# Minibinder variants against the thioesterase PaaI

A leucine on a β-strand, with a lysine and a glutamate close by, marks this site on the acyl-coenzyme A thioesterase PaaI from Actinomycetota. The binder facing it is a helical protein of 84 residues. All structures here are modeled, and every verdict on binding is a prediction drawn from those models, not a measurement.

Target sequence: MTDAQTDAHIIEQVKKNIEAEPYAMFFGIKILELTTGHSVVTMKAKKEYDNIFSITHGGAIFSLLDVAFGSAVNSYGTVAVALNVNINYIKPSTAGDVLIAEAIEETRSNRIASFSLSVKKSTGEIVATAQSIAYLKNEKLPFLV

Starting binder: SRAARKFLSEVVHDEAMSLADYAEAWLNGLESKAPRPMTRRDQRRAAEEVARVLQEVAAENPDADPADVEGGLRYLRELIAELQ

Computed backbone of the complex, before any changes:
């Protein structure tokens, strides 16, 4: 297989496995875009995700952001472990909002990758920003063949 | 485009979000990637393309929920009209 064909296979398998994971399915998260080191994912905020103030729980916002991060780092085709995610909650979200998270690789070495992350409403308002670091293991993802 | 067709084909039977919501998320993702803010003309052309693709995907998937398909097409028609 060519390098482009190998990358396409990794992307398709990562997308398939992440969208099928029980946690992503619980939120109804879908991947809009996935390429090596870059992801865009979406979900609709639901009333079930509300905190005590009837706005979307920060945990739900983080969950969408984390799927974006996991998608982008897994696109390398190797096992990775999250070391750090530093999130800033900027504006509230409410049930009915269509939310979009994006992960962009900032740096990558043999052992470390760092990402810039955001969550925004489909209307363009920034809901959260974050930075993350992943430790890269030299092991293929278990679902790649 | 090919990417829009692939995405809409993947979600045409999905119940997590409506097709209108998926169209909105897709179009917002295009604007987010743009190196500068999209003009009203650019936004209208993108919405027209998504509407065309959704019609084609729906024709290829007659078992899709007709109310959901119509809701998505209505959203896109209204958006296109607003962007005149």
């Amino acid at each position: 297989m060519t390098d482009a064909q190998t990358d396409a296979h990794i992307i398709e398998q990562v997308k398939k496995n992440i969208e099928a994971e029980p946690y992503a399915m619980f939120f109804g998260i879908k991947i809009l875009e996935l390429t090596t080191g870059h992801s865009v994912v979406t979900m609709k905020a639901k009333k079930e995700y509300d905190n005590i103030f009837s706005i979307t729980h920060g945990g739900a916002i983080f969950s969408l952001l984390d799927v974006a991060f996991g998608s982008a780092v897994n696109s390398y085709g190797t096992v990775a472990v999250a070391l750090n995610v530093n999130i800033n909650y900027i504006k509230p979200s409410t049930a009915g909002d269509v939310l979009i998270a994006e992960a962009i690789e900032e740096t990558r070495s043999n052992r470390i990758a760092s990402f810039s992350l955001s969550v925004k409403k489909s209307t363009g308002e920034i809901v959260a920003t974050a930075q993350s670091i992943a430790y890269l293991k030299n092991e293929k993802l278990p679902f790649l063949v | 485009s090919r990417a829009a067709r692939k995405f809409l084909s993947e979600v045409v039977h999905d119940e997590a979000m409506s097709l209108a919501d998926y169209a909105e998320a897709w179009l917002n993702g295009l604007e987010s990637k743009a190196p500068r803010p999209m003009t009203r003309r650019d936004q209208r052309r993108a919405a027209e393309e998504v509407a065309r693709v959704l019609q084609e995907v729906a024709a290829e998937n007659p078992d899709a929920d007709p109310a959901d398909v119509e809701g998505g097409l209505r959203y896109l028609r209204e958006l296109i009209a607003e962007l005149q």

Each variant is compared with the baseline, the best design up to that point.

1. Binder E10, in helix 1, forms a salt bridge with target K15 but lies near the like-charged target E12. What does E10G do? The variant ranks worse. It cannot be placed reliably on the target, so its contacts are unknown. Glycine gives up the charge and may also loosen the helix.

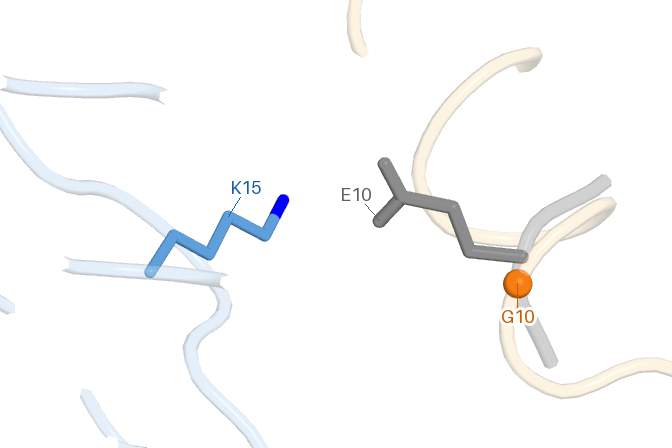
E10G beside target K15, with the old side chain in gray, the new in orange and the target in blue. Here and below, any dashes link polar atoms that lie close in one sampled model; the text goes by what most predictions agree on, which may be fewer bonds.

2. In helix 2, binder N28 touches target I100 and S122 and hydrogen-bonds to the S122 backbone. How does N28F fare? It ranks better and becomes the baseline. The ring lies against target I100, K120, S122 and G124, and this broader contact probably outweighs the lost hydrogen bond.

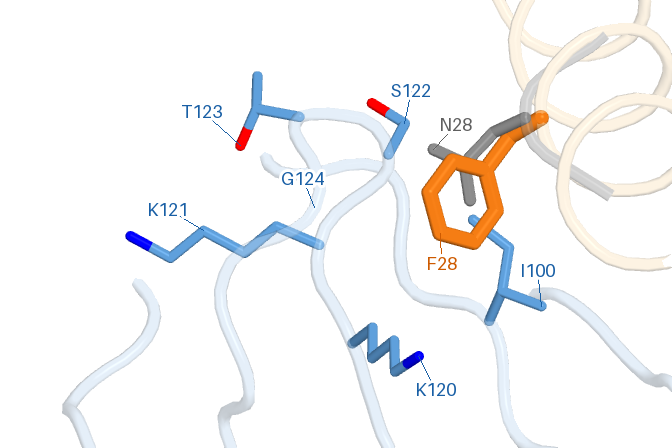
N28F with target I100 and the stretch from K120 to G124.

3. Binder Y22, in helix 2, rests against target K30, while binder F28 covers the patch around target I100. What happens with Y22A and F28M together? The pair ranks lower. A22 has no lasting contact, and M28 meets target V98, I100, K121 and S122. Binder E24 gains target V98, but the binder's loop loses contact with target G28, M43 and K44. The loss of either ring could be responsible.

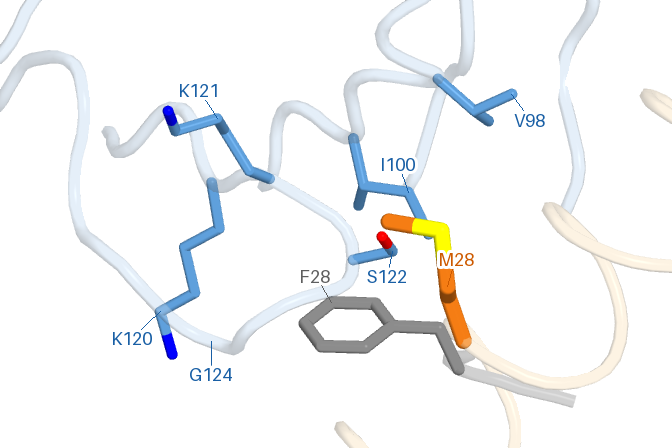
F28M with target V98, I100, K120, K121, S122 and G124.

4. Binder F7, in helix 1, sits against target L32. What follows when F7Y adds a hydroxyl? The variant ranks far worse, and no dependable bound arrangement emerges. One possibility is that the hydroxyl finds neither room nor a hydrogen-bond partner in these nonpolar surroundings.

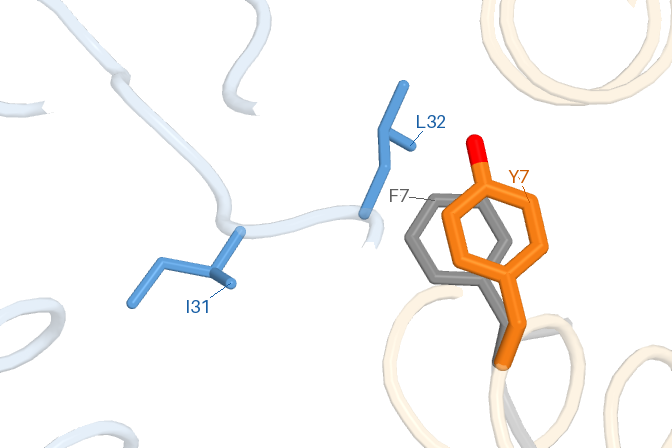
F7Y beside target I31 and L32.

5. Binder E10 still pairs with target K15. How does E10F compare? This mutation is predicted to be harmful. F10 touches target E19 and K30, and binder W26 picks up target L32, but the added packing apparently does not make up for the salt bridge.

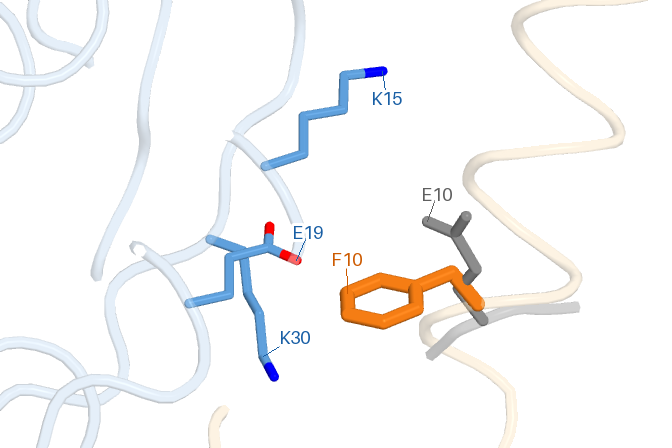
E10F with target K15, E19 and K30.

6. Binder A16, in the loop after helix 1, touches target G28, whereas binder A51, in helix 3, has no regular target partner. What comes of A16S with A51L? The variant ranks higher, and both mutations are carried forward. S16 still touches G28 and L51 stays off the interface, so the contacts do not explain the gain.

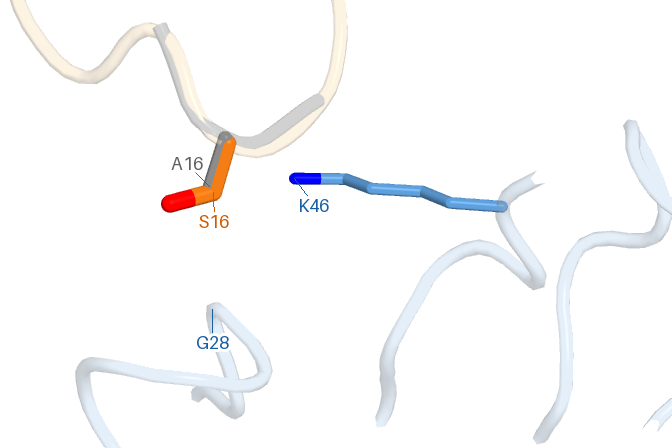
A16S near target G28 and K46.

7. Binder K33, in helix 2, lies against target E33 and forms a salt bridge with it. What does reversing the charge with K33E do? It is predicted to be harmless, ranking about level, and the baseline keeps its lysine. The new glutamate sits near the like charges of target E33 and E102 and touches target H38. That contact may offset the repulsion, or the salt bridge may contribute little.

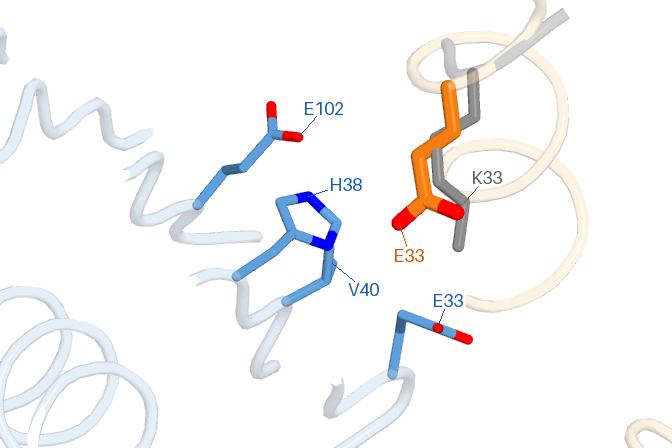
Binder K33E with target E33, H38, V40 and E102.

8. Binder A25, in helix 2, nestles against target L32 and T42. Where does A25S rank? It ranks lower, although the serine keeps both contacts and adds a hydrogen bond to T42. Stripping water from a hydroxyl beside a leucine probably costs more than the bond returns.

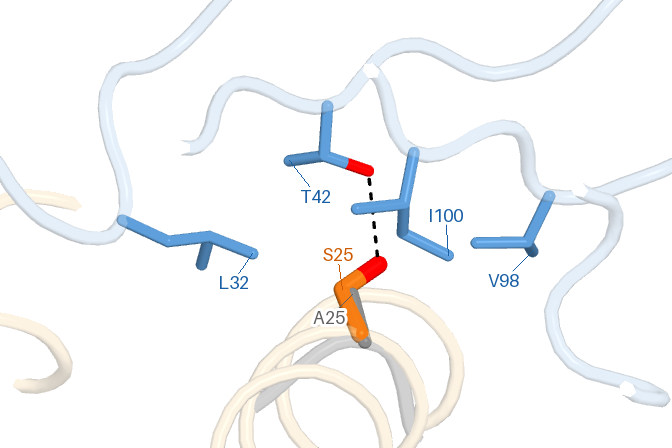
A25S among target L32, T42, V98 and I100.

9. Binder E10 bridges to target K15, near the acidic target E12 and E19, and binder A25 faces target L32 and T42. What is the effect of E10V plus A25L? This variant ranks far lower, with no trustworthy placement on the target. Leucine may be too bulky for the space, and valine cannot form the salt bridge, but their effects cannot be separated.

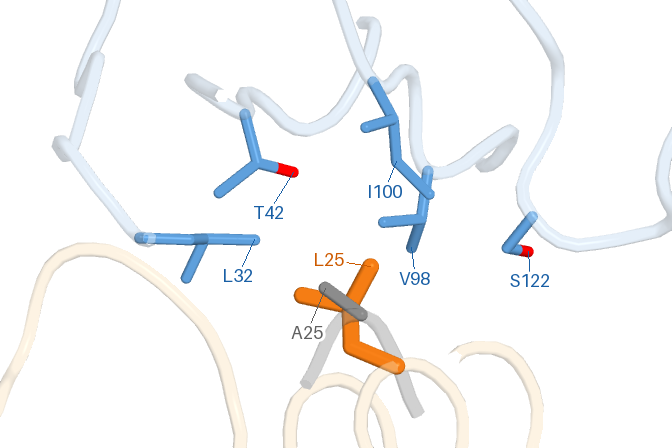
A25L with target L32, T42, V98, I100 and S122.

10. Binder K33 pairs with target E33, while binder A46, in helix 3, makes no consistent target contact. How do K33R and A46D fare together? They are predicted to be helpful, and both join the baseline. R33 keeps the packing and salt bridge with target E33 and also reaches target V40, while D46 remains off the interface. The longer reach of arginine may help, though an indirect effect of D46 is also possible.

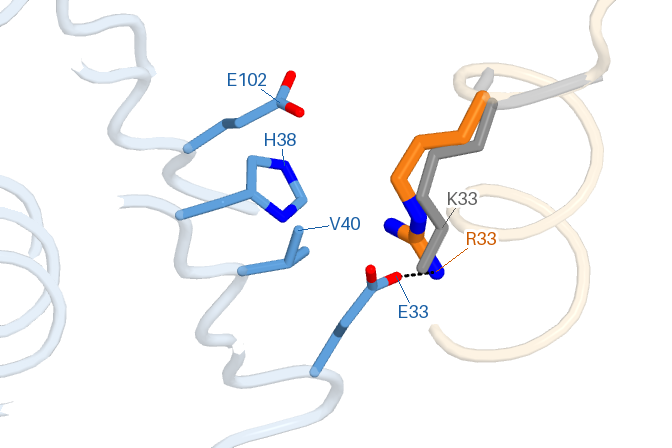
Binder K33R with target E33, H38, V40 and E102.

11. Binder R2, early in helix 1, has no persistent contact with the target. Does R2E change the ranking? The rank is essentially unchanged, and the baseline stays. The glutamate finds no partner either, which is probably why either charge is tolerated.

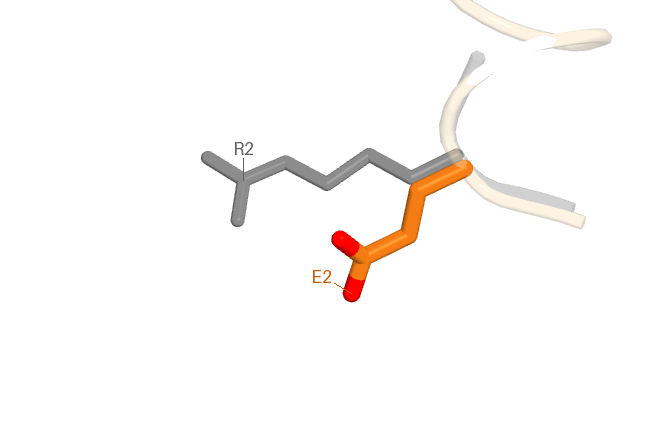
R2E, with no target residue near enough to be drawn.

12. Binder S16 rests on target G28. What does the larger side chain of S16F bring? The variant ranks worse. F16 touches target F27 as well as G28, and binder V11 gains target K30, but binder R33 loses target V40. A bulky ring in this loop may shift how the binder sits.

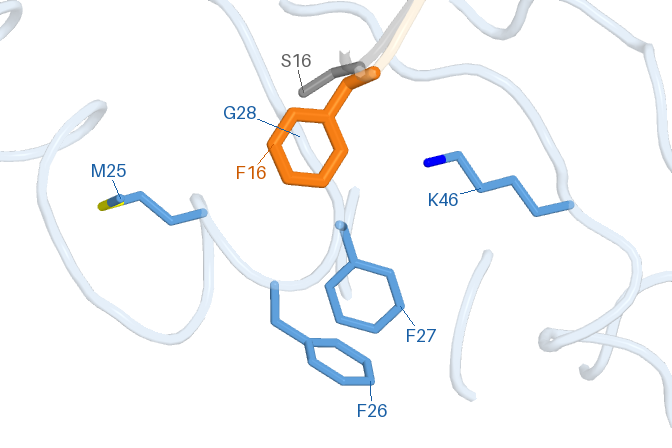
S16F with target M25, F26, F27, G28 and K46.

13. Binder G29, in helix 2, makes no stable contact with the target. How does G29M turn out? It ranks higher and becomes the baseline. The methionine reaches target L32, E33 and V40. Binder M17 and Y22 gain contact with target T42, while binder R33 keeps its salt bridge but stops packing against target E33 and V40. Methionine probably fills an empty space, and it may also steady the helix.

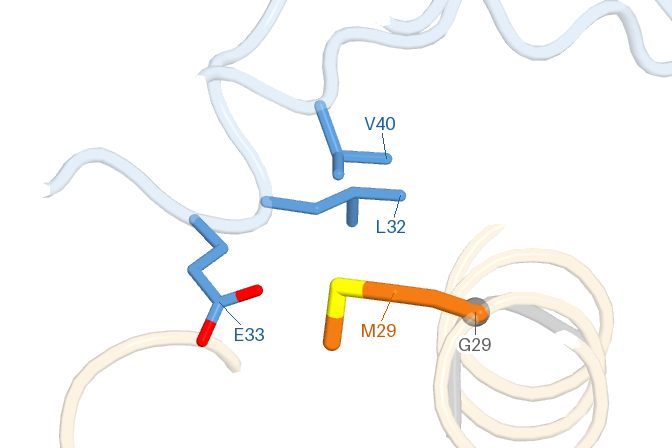
G29M with target L32, E33 and V40.

14. Binder E10 pairs with target K15 near target E19, and the binder's loop residue D14 pairs with target K30. What results from E10A with D14E? The combination is predicted to be harmful. E14 keeps the salt bridge and also lies along K30, whereas A10 loses touch with the target. Losing the K15 pairing is the likelier cause, given the other variants at position 10, but D14E is not tested alone.

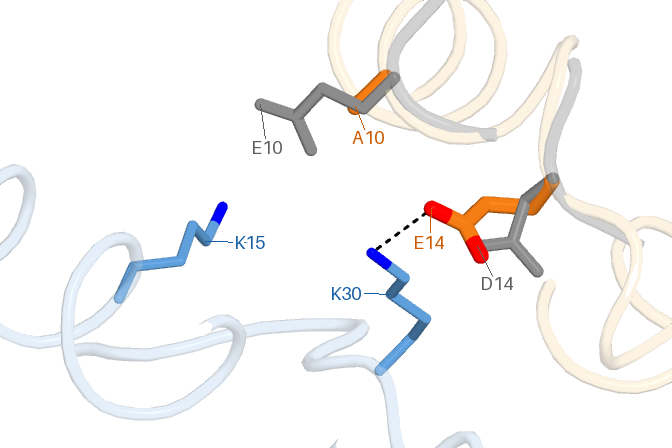
D14E and E10A with target K15 and K30.

15. Binder E24, in helix 2, touches and hydrogen-bonds to target S122, and binder R33 bridges to target E33. What happens with E24A and R33S? The variant ranks about the same and is not carried forward. A24 only grazes S122, and S33 has no lasting contact. Unless opposing effects cancel, these polar interactions seem to add little.

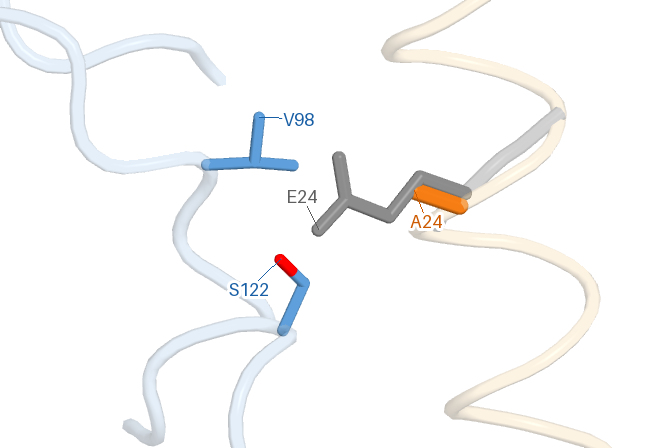
E24A near target V98 and S122.

16. Binder S16 still touches target G28. What does restoring alanine with S16A do? The mutation is predicted to be harmless, with no real change in rank, so the baseline keeps serine. Alanine makes the same contact. This suggests that the gain in variant 6 owes more to A51L, perhaps through the binder's own fold, although the baseline has changed in between.

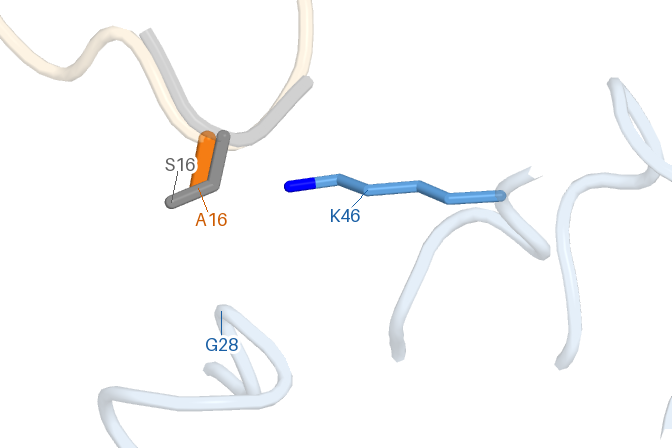
S16A near target G28 and K46.

The best design overall is variant 13, which carries A16S, N28F, G29M, K33R, A46D and A51L. It ranks far better than the start, and its interface is predicted with confidence.

Final binder: SRAARKFLSEVVHDESMSLADYAEAWLFMLESRAPRPMTRRDQRRDAEEVLRVLQEVAAENPDADPADVEGGLRYLRELIAELQ

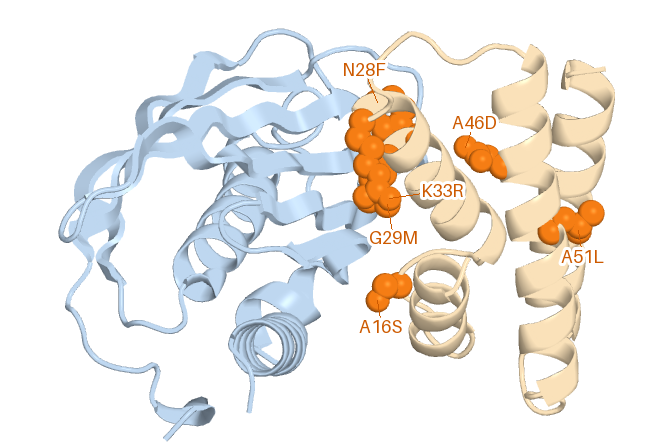
The final complex, with the target in pale blue, the binder in pale orange and the side chains that differ from the start as orange spheres.

The predictions favor a binder that covers the target's strands around L32, V40, T42 and I100 with closely fitting nonpolar side chains. On the binder, that means phenylalanine at 7, a small alanine at 25, an aromatic ring at 28 and methionine at 29. Binder M17, Y22 and W26 extend this surface, though none is mutated alone.

Among the charges, the best supported is glutamate at binder position 10, opposite target K15. Binder D14 and D21 also pair with target K30 and K44 in the models, but removing those charges is untested. Binder positions 2, 24 and 33 appear tolerant, and position 16 suits a small residue. The predictions argue against a hydroxyl at 7 or 25, a large ring at 16, loss of the acid at 10 and, less certainly, bulk at 25.